A largely nonpolar helical surface edged with charges posed the chemical problem at this site. Target residues L58, M60, L62, I63 and L96 offered hydrocarbon to bury, while K27, R30, K65 and E66 needed either polar partners or continued access to water. The target was a STAS domain-containing protein from an unclassified Neptuniibacter, possibly one domain of a longer chain, and the binder was a 125-residue nanobody.

Target sequence: MIQTHLNQDNQELTISIGERFDYSIHKAFRDAYRDIKTPRTNIAINLSSTKFIDSSALGMLLIAKEHVENINGKVTLVRPSETALRILKLANFDQLFKVV

Starting nanobody: EVQLVESGGGLVQPGGSLRLSCAASGFTFSNYYTAWFRQAPGKEREGVSGIFSRNGKTYYADSVKGRFTISSDNAKNTVYLQMNSLRPEDTAVYYCARFNLDGDDDDPDFGRIYWGKGTLVTVSS

Computed backbone of the complex, before any changes:
Amino acid sequence: MIQTHLNQDNQELTISIGERFDYSIHKAFRDAYRDIKTPRTNIAINLSSTKFIDSSALGMLLIAKEHVENINGKVTLVRPSETALRILKLANFDQLFKVV
Amino acid sequence: EVQLVESGGGLVQPGGSLRLSCAASGFTFSNYYTAWFRQAPGKEREGVSGIFSRNGKTYYADSVKGRFTISSDNAKNTVYLQMNSLRPEDTAVYYCARFNLDGDDDDPDFGRIYWGKGTLVTVSS
Repeated sequence: MIQTHLNQDNQELTISIGERFDYSIHKAFRDAYRDIKTPRTNIAINLSSTKFIDSSALGMLLIAKEHVENINGKVTLVRPSETALRILKLANFDQLFKVV
Repeated sequence: EVQLVESGGGLVQPGGSLRLSCAASGFTFSNYYTAWFRQAPGKEREGVSGIFSRNGKTYYADSVKGRFTISSDNAKNTVYLQMNSLRPEDTAVYYCARFNLDGDDDDPDFGRIYWGKGTLVTVSS
């Protein structure tokens, strides 16, 4: 399950990921941001409920980063669990993304 | 399928330079992210730099910014890492990796990561 919230006051789209971040949500994840074209829109990906993340999710994050940076925004990964953070660090994504 | 072959590693003095190459073959993807990783003895593997195929945008780890430059030659299907001002702490096996970013709904290989075998860089007097 994916939930989205666009805050127009600060131009931030929050995408909240459920328990599993894998290819099963690929289409829903892409659809959450693909129509965002407003310059300097930031995306916050909330991983606070995520228990599982795999290499397909890493690919999905990279595509989102490419999209957002083409419109001069930033992607932030929010509250990854200890397990999710370990997987992100294997690909050194803590250097590619701001992690809070 | 996809094969990545790194080359250009070797022994170099502190302050010296090396240029690593990552030659790719056998791939059919048009959208991908190619990155250099390194692993020093007794340490976890870490990302060094990466480049997106579609827009050419580059990224660098803080520890290498200003010293390392990633680039691509699409005609040769090769990604390069120019390493300048090398330090002993840059000593590591350097790996090239490619992330498949072709996001068609039916692509079973989306998100797959292909790894090279690595090339050793030693920075020592």

All structures and binding effects here were model predictions, and experiments might disagree. Numbering ran sequentially along each chain, without an antibody scheme. Each mutant was made from, and compared with, the best design so far, called the reference. Mutations were always in the nanobody.

## Mutant 1: L101→I

In the binder's CDR3 loop, L101 packed against target G59, L62 and I63. Exchanging it for isoleucine was predicted to be tolerated, and the reference stayed as it was. I101 reached the same residues, so this nonpolar patch apparently accepted either branching pattern.

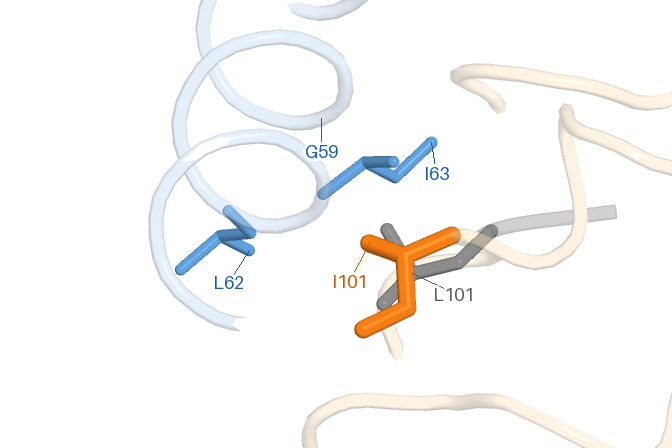
L101→I beside target G59, L62 and I63, with the old side chain gray, the new one orange and target residues blue. These views use one predicted model apiece and draw its polar contacts as dashes; the text goes by what most predictions agree on, which may be fewer bonds.

## Mutant 2: D105→I

D105, also in CDR3, made a backbone hydrogen bond with target Y23. Isoleucine here was predicted to be severely damaging, and no reliable binding pose emerged. A backbone bond need not depend on the side chain, but a branched, nonpolar residue may have disfavored the loop shape that supported it.

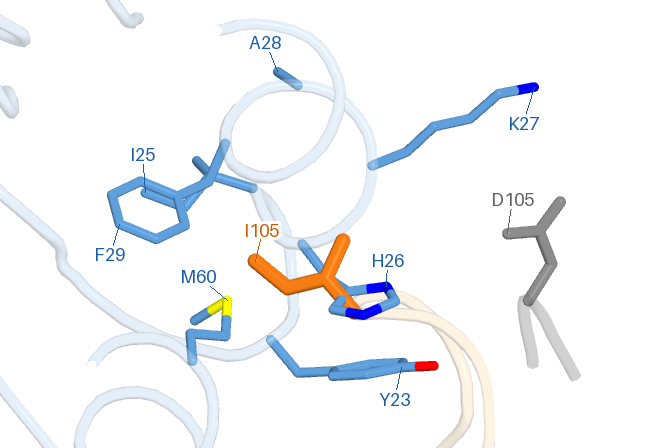
D105→I laid onto the reference pose, near target Y23, H26, K27 and their neighbors.

## Mutant 3: F52→S

The ring of F52 in CDR2 rested on target L62. The prediction for serine was heavily damaging, with no dependable placement of the nanobody. A small polar side chain probably left the leucine poorly covered.

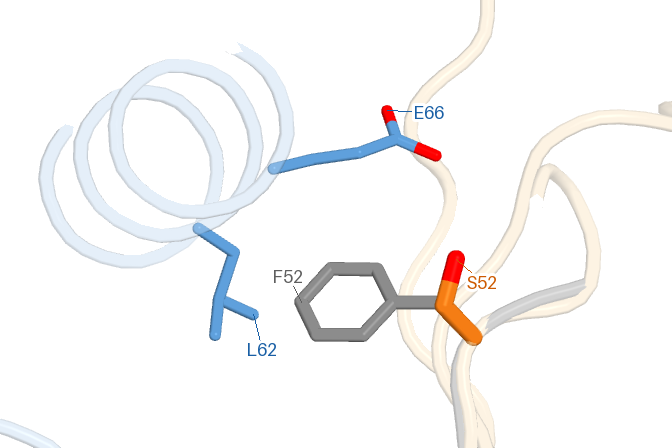
F52→S superimposed on the reference pose, with target L62 and E66.

## Mutant 4: F99→I and G103→H

Both mutations fell in CDR3, where F99 packed on target L62 and G103 only grazed target H26 and R30. The pair was predicted to be tolerated and was not carried forward. I99 kept L62 and added target F93, while H103 lay against target R30 and I63. Extra contacts brought no net benefit, though a gain at one position could have masked a loss at the other.

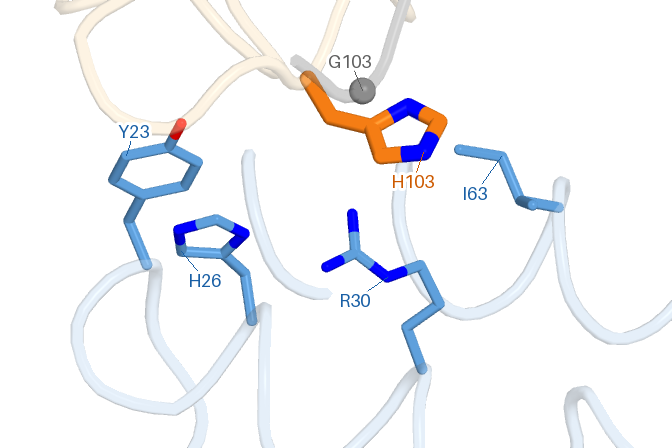
G103→H with target Y23, H26, R30 and I63.

## Mutant 5: Y33→T and F52→L

Y33 in CDR1 covered target L62 and L96, and binder F52 shared L62. Shrinking both was predicted to be very damaging. The complex could no longer be modelled with confidence, plausibly because two rings had been removed from the same leucine patch. Neither mutation could be blamed individually.

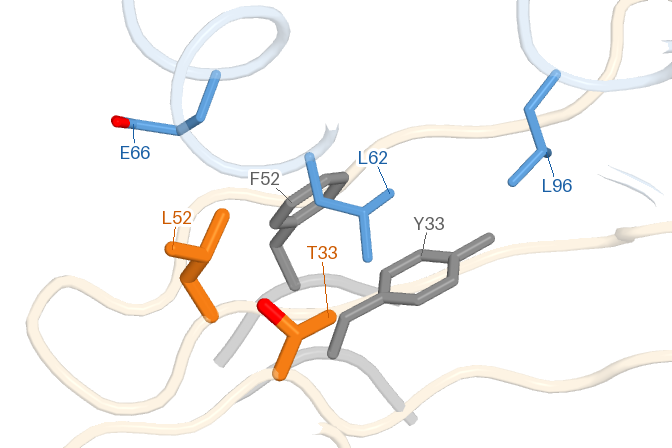
Y33→T and F52→L near target L62, E66 and L96.

## Mutant 6: R54→L

R54 in CDR2 lay against target E66 and formed a salt bridge with it. Leucine was predicted to be damaging, and its pose was uncertain. It offered neither a charge nor a hydrogen bond donor to the glutamate, a possible reason for the loss.

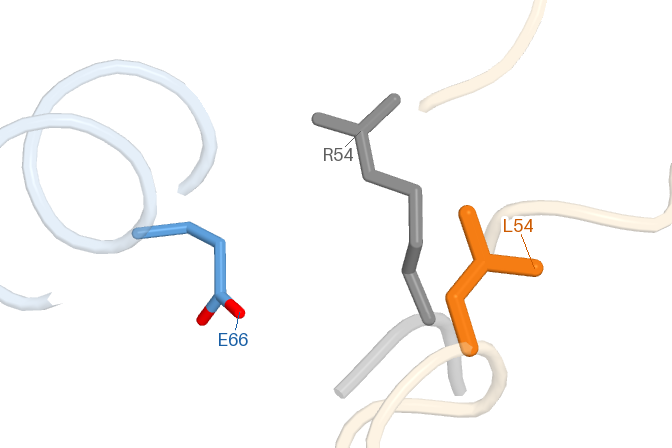
R54→L next to target E66.

## Mutant 7: F110→Y

F110 in CDR3 sat among target Y23, H26, G59, M60 and I63. Adding a hydroxyl was predicted to be strongly advantageous, and this mutant became the reference.

Y110 retained H26, M60 and I63 but traded Y23 and G59 for target R30. Elsewhere, binder N31 gained a hydrogen bond to target E66, binder E44 met target L90, and binder F52 reached target K65. Binder Y59 lost its hydrogen bond to target E69, and binder L101 left G59. No hydrogen bond from the new hydroxyl appeared, so the benefit may have come from a more polar ring settling differently and adjusting the whole interface.

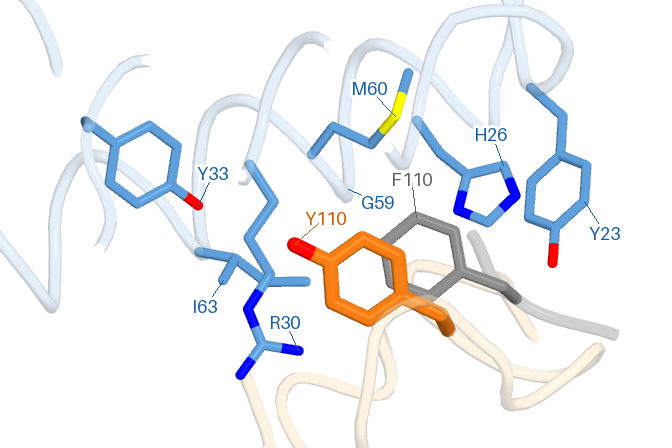
F110→Y among target Y23, H26, R30, Y33, G59, M60 and I63.

## Mutant 8: Y59→A and L101→Y

Y59 in CDR2 now hydrogen-bonded to target K65 and packed on target L96, while binder L101 touched target L62 and I63. Together the mutations were predicted to be severely damaging, leaving no trustworthy pose. Lost packing at 59 or crowding at 101 could each have contributed.

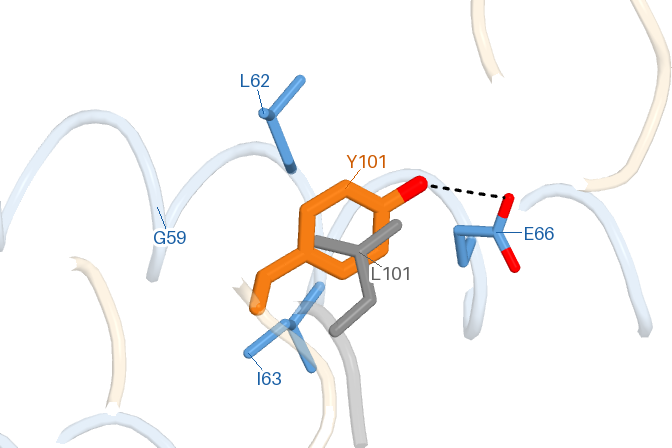
L101→Y with target G59, L62, I63 and E66.

## Mutant 9: Y33→R and D107→I

Binder Y33 still covered target L62 and L96, and D107 in CDR3 made a backbone hydrogen bond with target Y23. A strongly damaging effect was predicted, and the binding mode became unclear. Arginine's charge would suit the leucines poorly, although isoleucine might also have disturbed the loop.

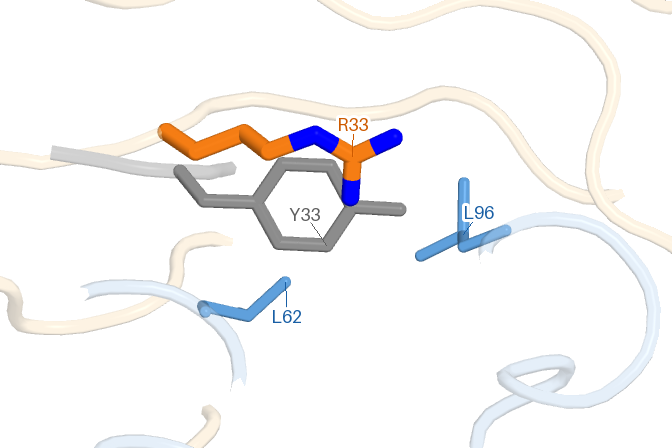
Y33→R beside target L62 and L96.

## Mutant 10: K57→A

K57 in CDR2 made only glancing contact with target E69. Trimming it to alanine was predicted to be advantageous, so the mutation joined Y110 in the reference. A57 had no consistent target contact, and binder D105 lost a backbone hydrogen bond with target H26 and its packing on target K27. These contact changes did not explain the gain.

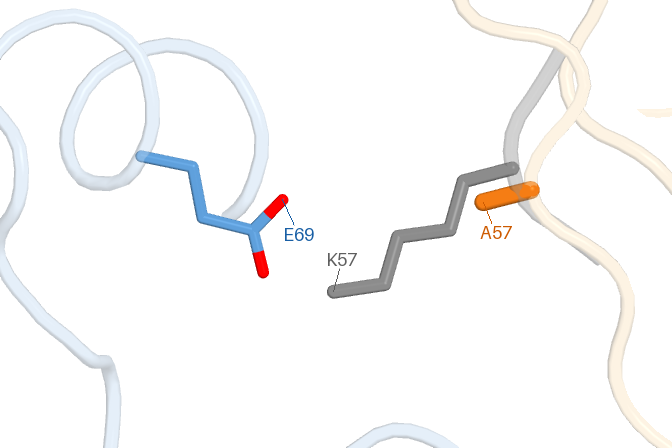
K57→A near target E69.

## Mutant 11: Y110→W

Binder Y110 lay against target H26, R30, M60 and I63. Tryptophan was predicted to be damaging, even though it touched the same residues. The larger ring system may have fitted less comfortably, something the contacts alone could not establish.

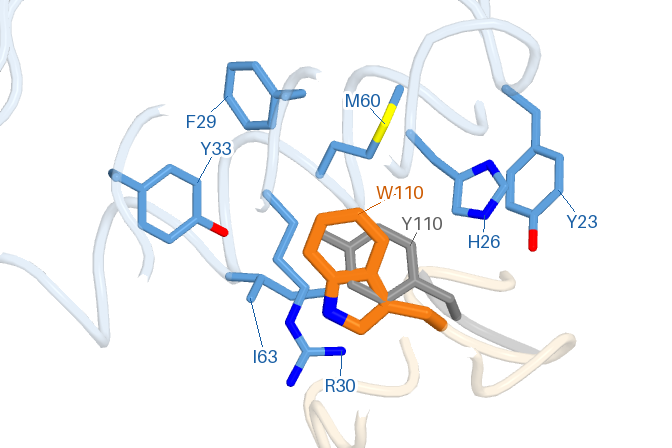
Y110→W surrounded by target Y23, H26, F29, R30, Y33, M60 and I63.

## Mutant 12: Y59→R

In this reference, binder Y59 rested on target Q95 and L96. Arginine was predicted to be highly damaging and gave no convincing pose. It replaced a compact ring with a flexible cation near target K65, which could have cost packing and added repulsion.

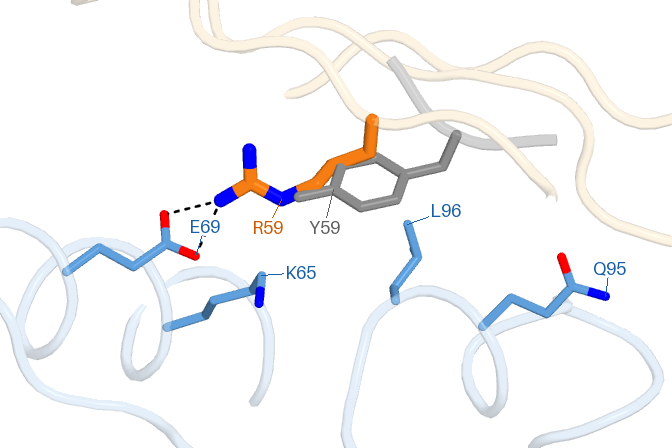
Y59→R with target K65, E69, Q95 and L96.

## Mutant 13: Y110→F

This mutation took the hydroxyl off the binder ring that packed on target H26, R30, M60 and I63. The reversal was predicted to be strongly damaging.

F110 left R30 and picked up target Y23, S56 and G59. Binder N55, L101 and D104 gained contacts, but binder N31 lost its hydrogen bond to target E66, and binder E44 lost both target L90 and a salt bridge with target R86. This largely mirrored mutant 7, supporting the idea that tyrosine favored a better overall arrangement.

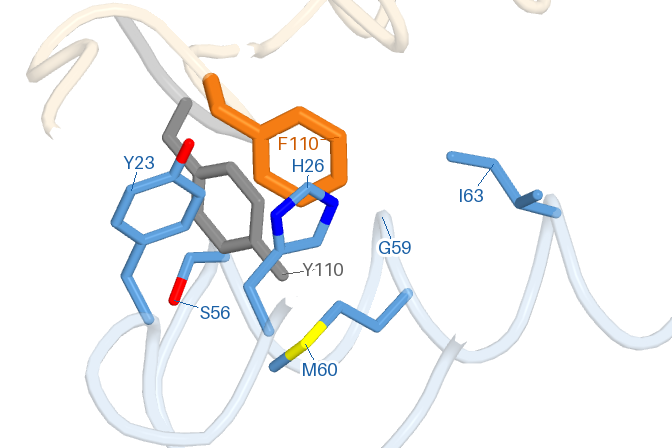
Y110→F, with the old binder laid onto the new pose, among target Y23, H26, S56, G59, M60 and I63.

## Mutant 14: Y33→V and Y59→Q

Both binder tyrosines touched target L96, with Y33 also on target L62 and Y59 on target Q95. Replacing them was predicted to be very damaging, and no pose could be trusted. Stripping both rings from L96 was a plausible cause, though their shares remained unknown.

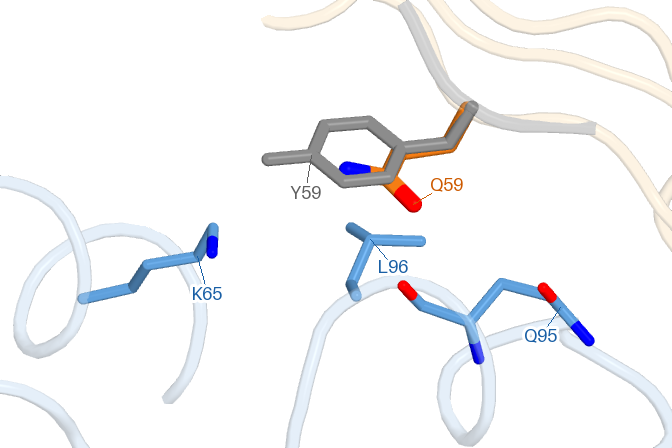
Y59→Q overlaid on the reference pose, with target K65, Q95 and L96.

## Mutant 15: R54→N

By this point binder R54 only brushed target E66 and N70. Asparagine was predicted to be severely damaging, with the pose again in doubt. Such light contacts did not account for the loss. Since leucine had also fared poorly, arginine's reach or its charge near E66 may have mattered.

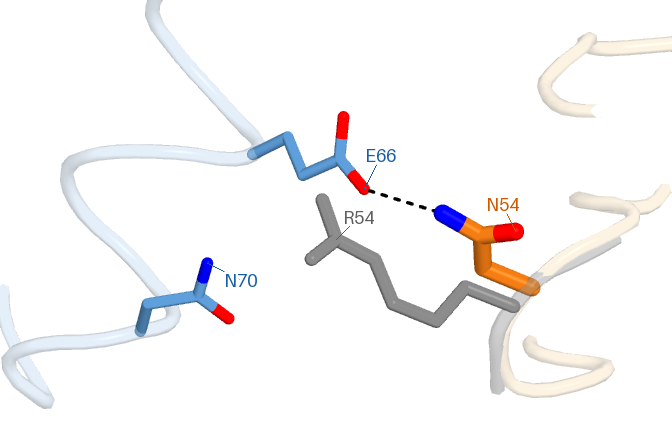
R54→N near target E66 and N70.

## Mutant 16: Y59→H and G111→A

Binder Y59 packed on target Q95 and L96, while G111 in CDR3 skimmed target S55, S56, G59 and I63. This combination was predicted to be tolerated, leaving the reference unchanged. H59 kept L96 and hydrogen-bonded to the backbone of Q95, A111 remained in faint contact, and binder D106 gained a salt bridge with target K27. Histidine may have preserved enough of tyrosine's flat, polar character.

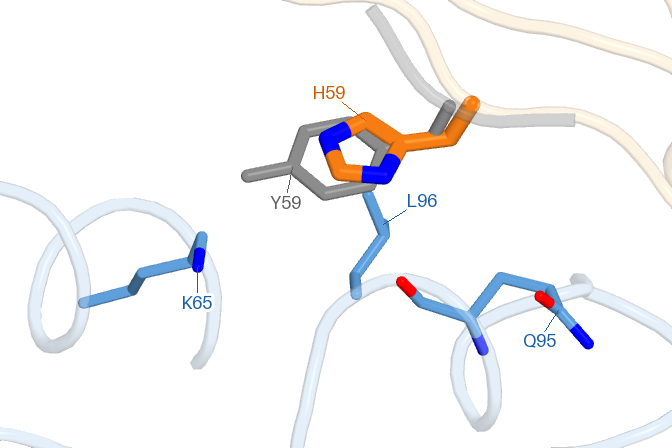
Y59→H beside target K65, Q95 and L96.

## Mutant 17: N100→P and G111→L

In CDR3, N100 scarcely reached target I63, and G111 hovered by target S55, S56, G59 and I63. The double mutation was predicted to be advantageous and became the reference.

P100 stayed marginal, but L111 packed against target Y23, H26, S56, G59 and M60. Binder D106 formed a salt bridge with target K27, while binder Y110 let go of target R30. Leucine probably filled space that glycine had left empty, and proline may have stiffened the loop. Neither was tested alone, so the credit belonged to the pair.

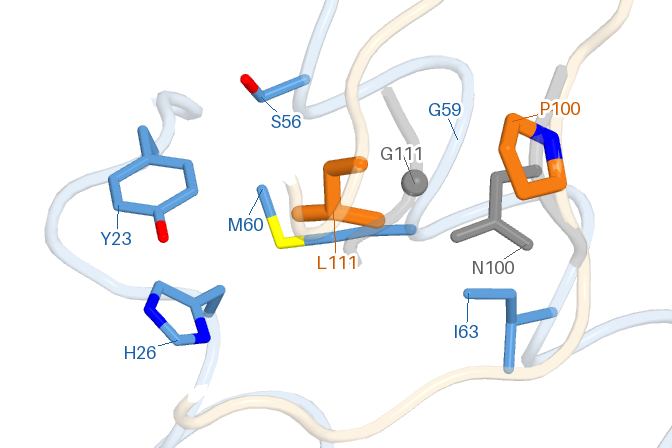
G111→L and N100→P with target Y23, H26, S56, G59, M60 and I63.

## Mutant 18: Y59→W and Y110→N

Binder Y59 hydrogen-bonded to target K65 and packed on target Q95 and L96, while binder Y110 now leaned only on target H26. The predicted effect was heavily damaging.

W59 packed on target N92 and L96 without the hydrogen bond, and N110 had no lasting contact. Binder G47 gained a backbone hydrogen bond with N92, but binder D62 and K65 lost their bonds to target Q95. Added bulk at 59, the missing ring at 110, or both could have been responsible.

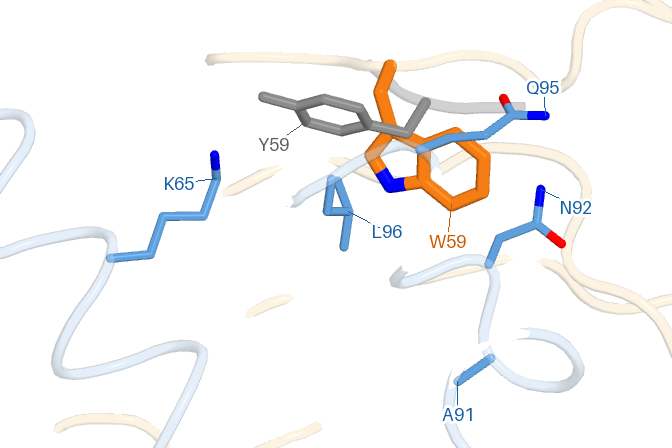
Y59→W with target K65, A91, N92, Q95 and L96.

## Mutant 19: N31→R and L101→Y

N31 in CDR1 hydrogen-bonded to target E66, and binder L101 packed on target L62, I63 and E66. This pair was predicted to be damaging.

R31 formed a salt bridge with E66, Y101 kept leucine's partners, and binder F99 gained target L58. However, binder Y59, D62 and D106 lost their polar links to target K65, Q95 and K27, respectively. The larger side chains may have shifted the nanobody at the expense of those bonds.

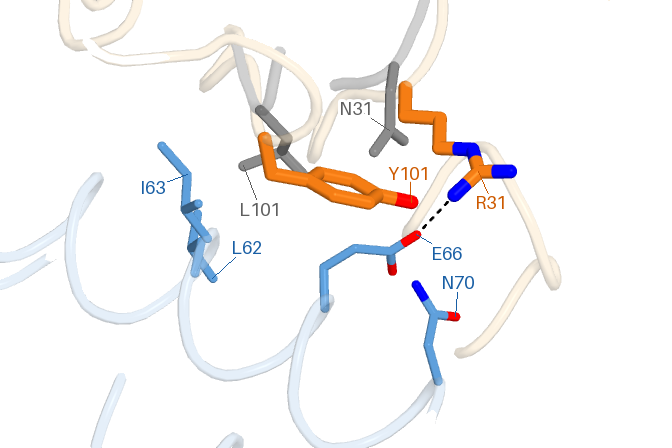
L101→Y and N31→R near target L62, I63, E66 and N70.

## What the predictions favored

The best design was mutant 17, carrying K57→A, N100→P, F110→Y and G111→L. It was predicted to be strongly advantageous over the start, with a confidently modelled interface.

Final nanobody: EVQLVESGGGLVQPGGSLRLSCAASGFTFSNYYTAWFRQAPGKEREGVSGIFSRNGATYYADSVKGRFTISSDNAKNTVYLQMNSLRPEDTAVYYCARFPLDGDDDDPDYLRIYWGKGTLVTVSS

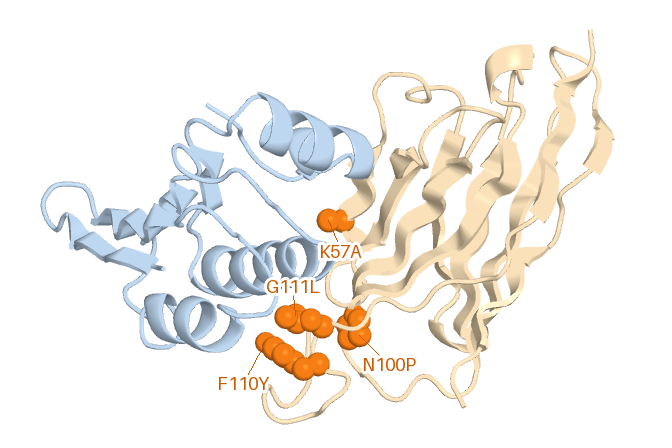
The final complex, with the target pale blue, the binder pale orange and side chains that differ from the start as orange spheres.

The predictions favored aromatic cover over target L62 and L96, supplied by binder Y33, F52 and Y59, although the evidence for Y33 came only from double mutants. Leucine or isoleucine suited binder position 101. Near target H26, tyrosine at 110 outperformed both phenylalanine and tryptophan, and leucine at 111, introduced with P100, occupied the space beside target G59 and M60.

Around that core, the favored design paired binder R54 and N31 with target E66, binder D106 with target K27, and binder E44 with target R86, while position 57 did better as alanine than lysine. The changes to avoid were shrinking the rings over the leucines, placing arginine at 59, replacing R54 with a shorter neutral residue, and putting isoleucine at 105. Extra contacts, even a new salt bridge, were no assurance of better predicted binding when polar links elsewhere were lost.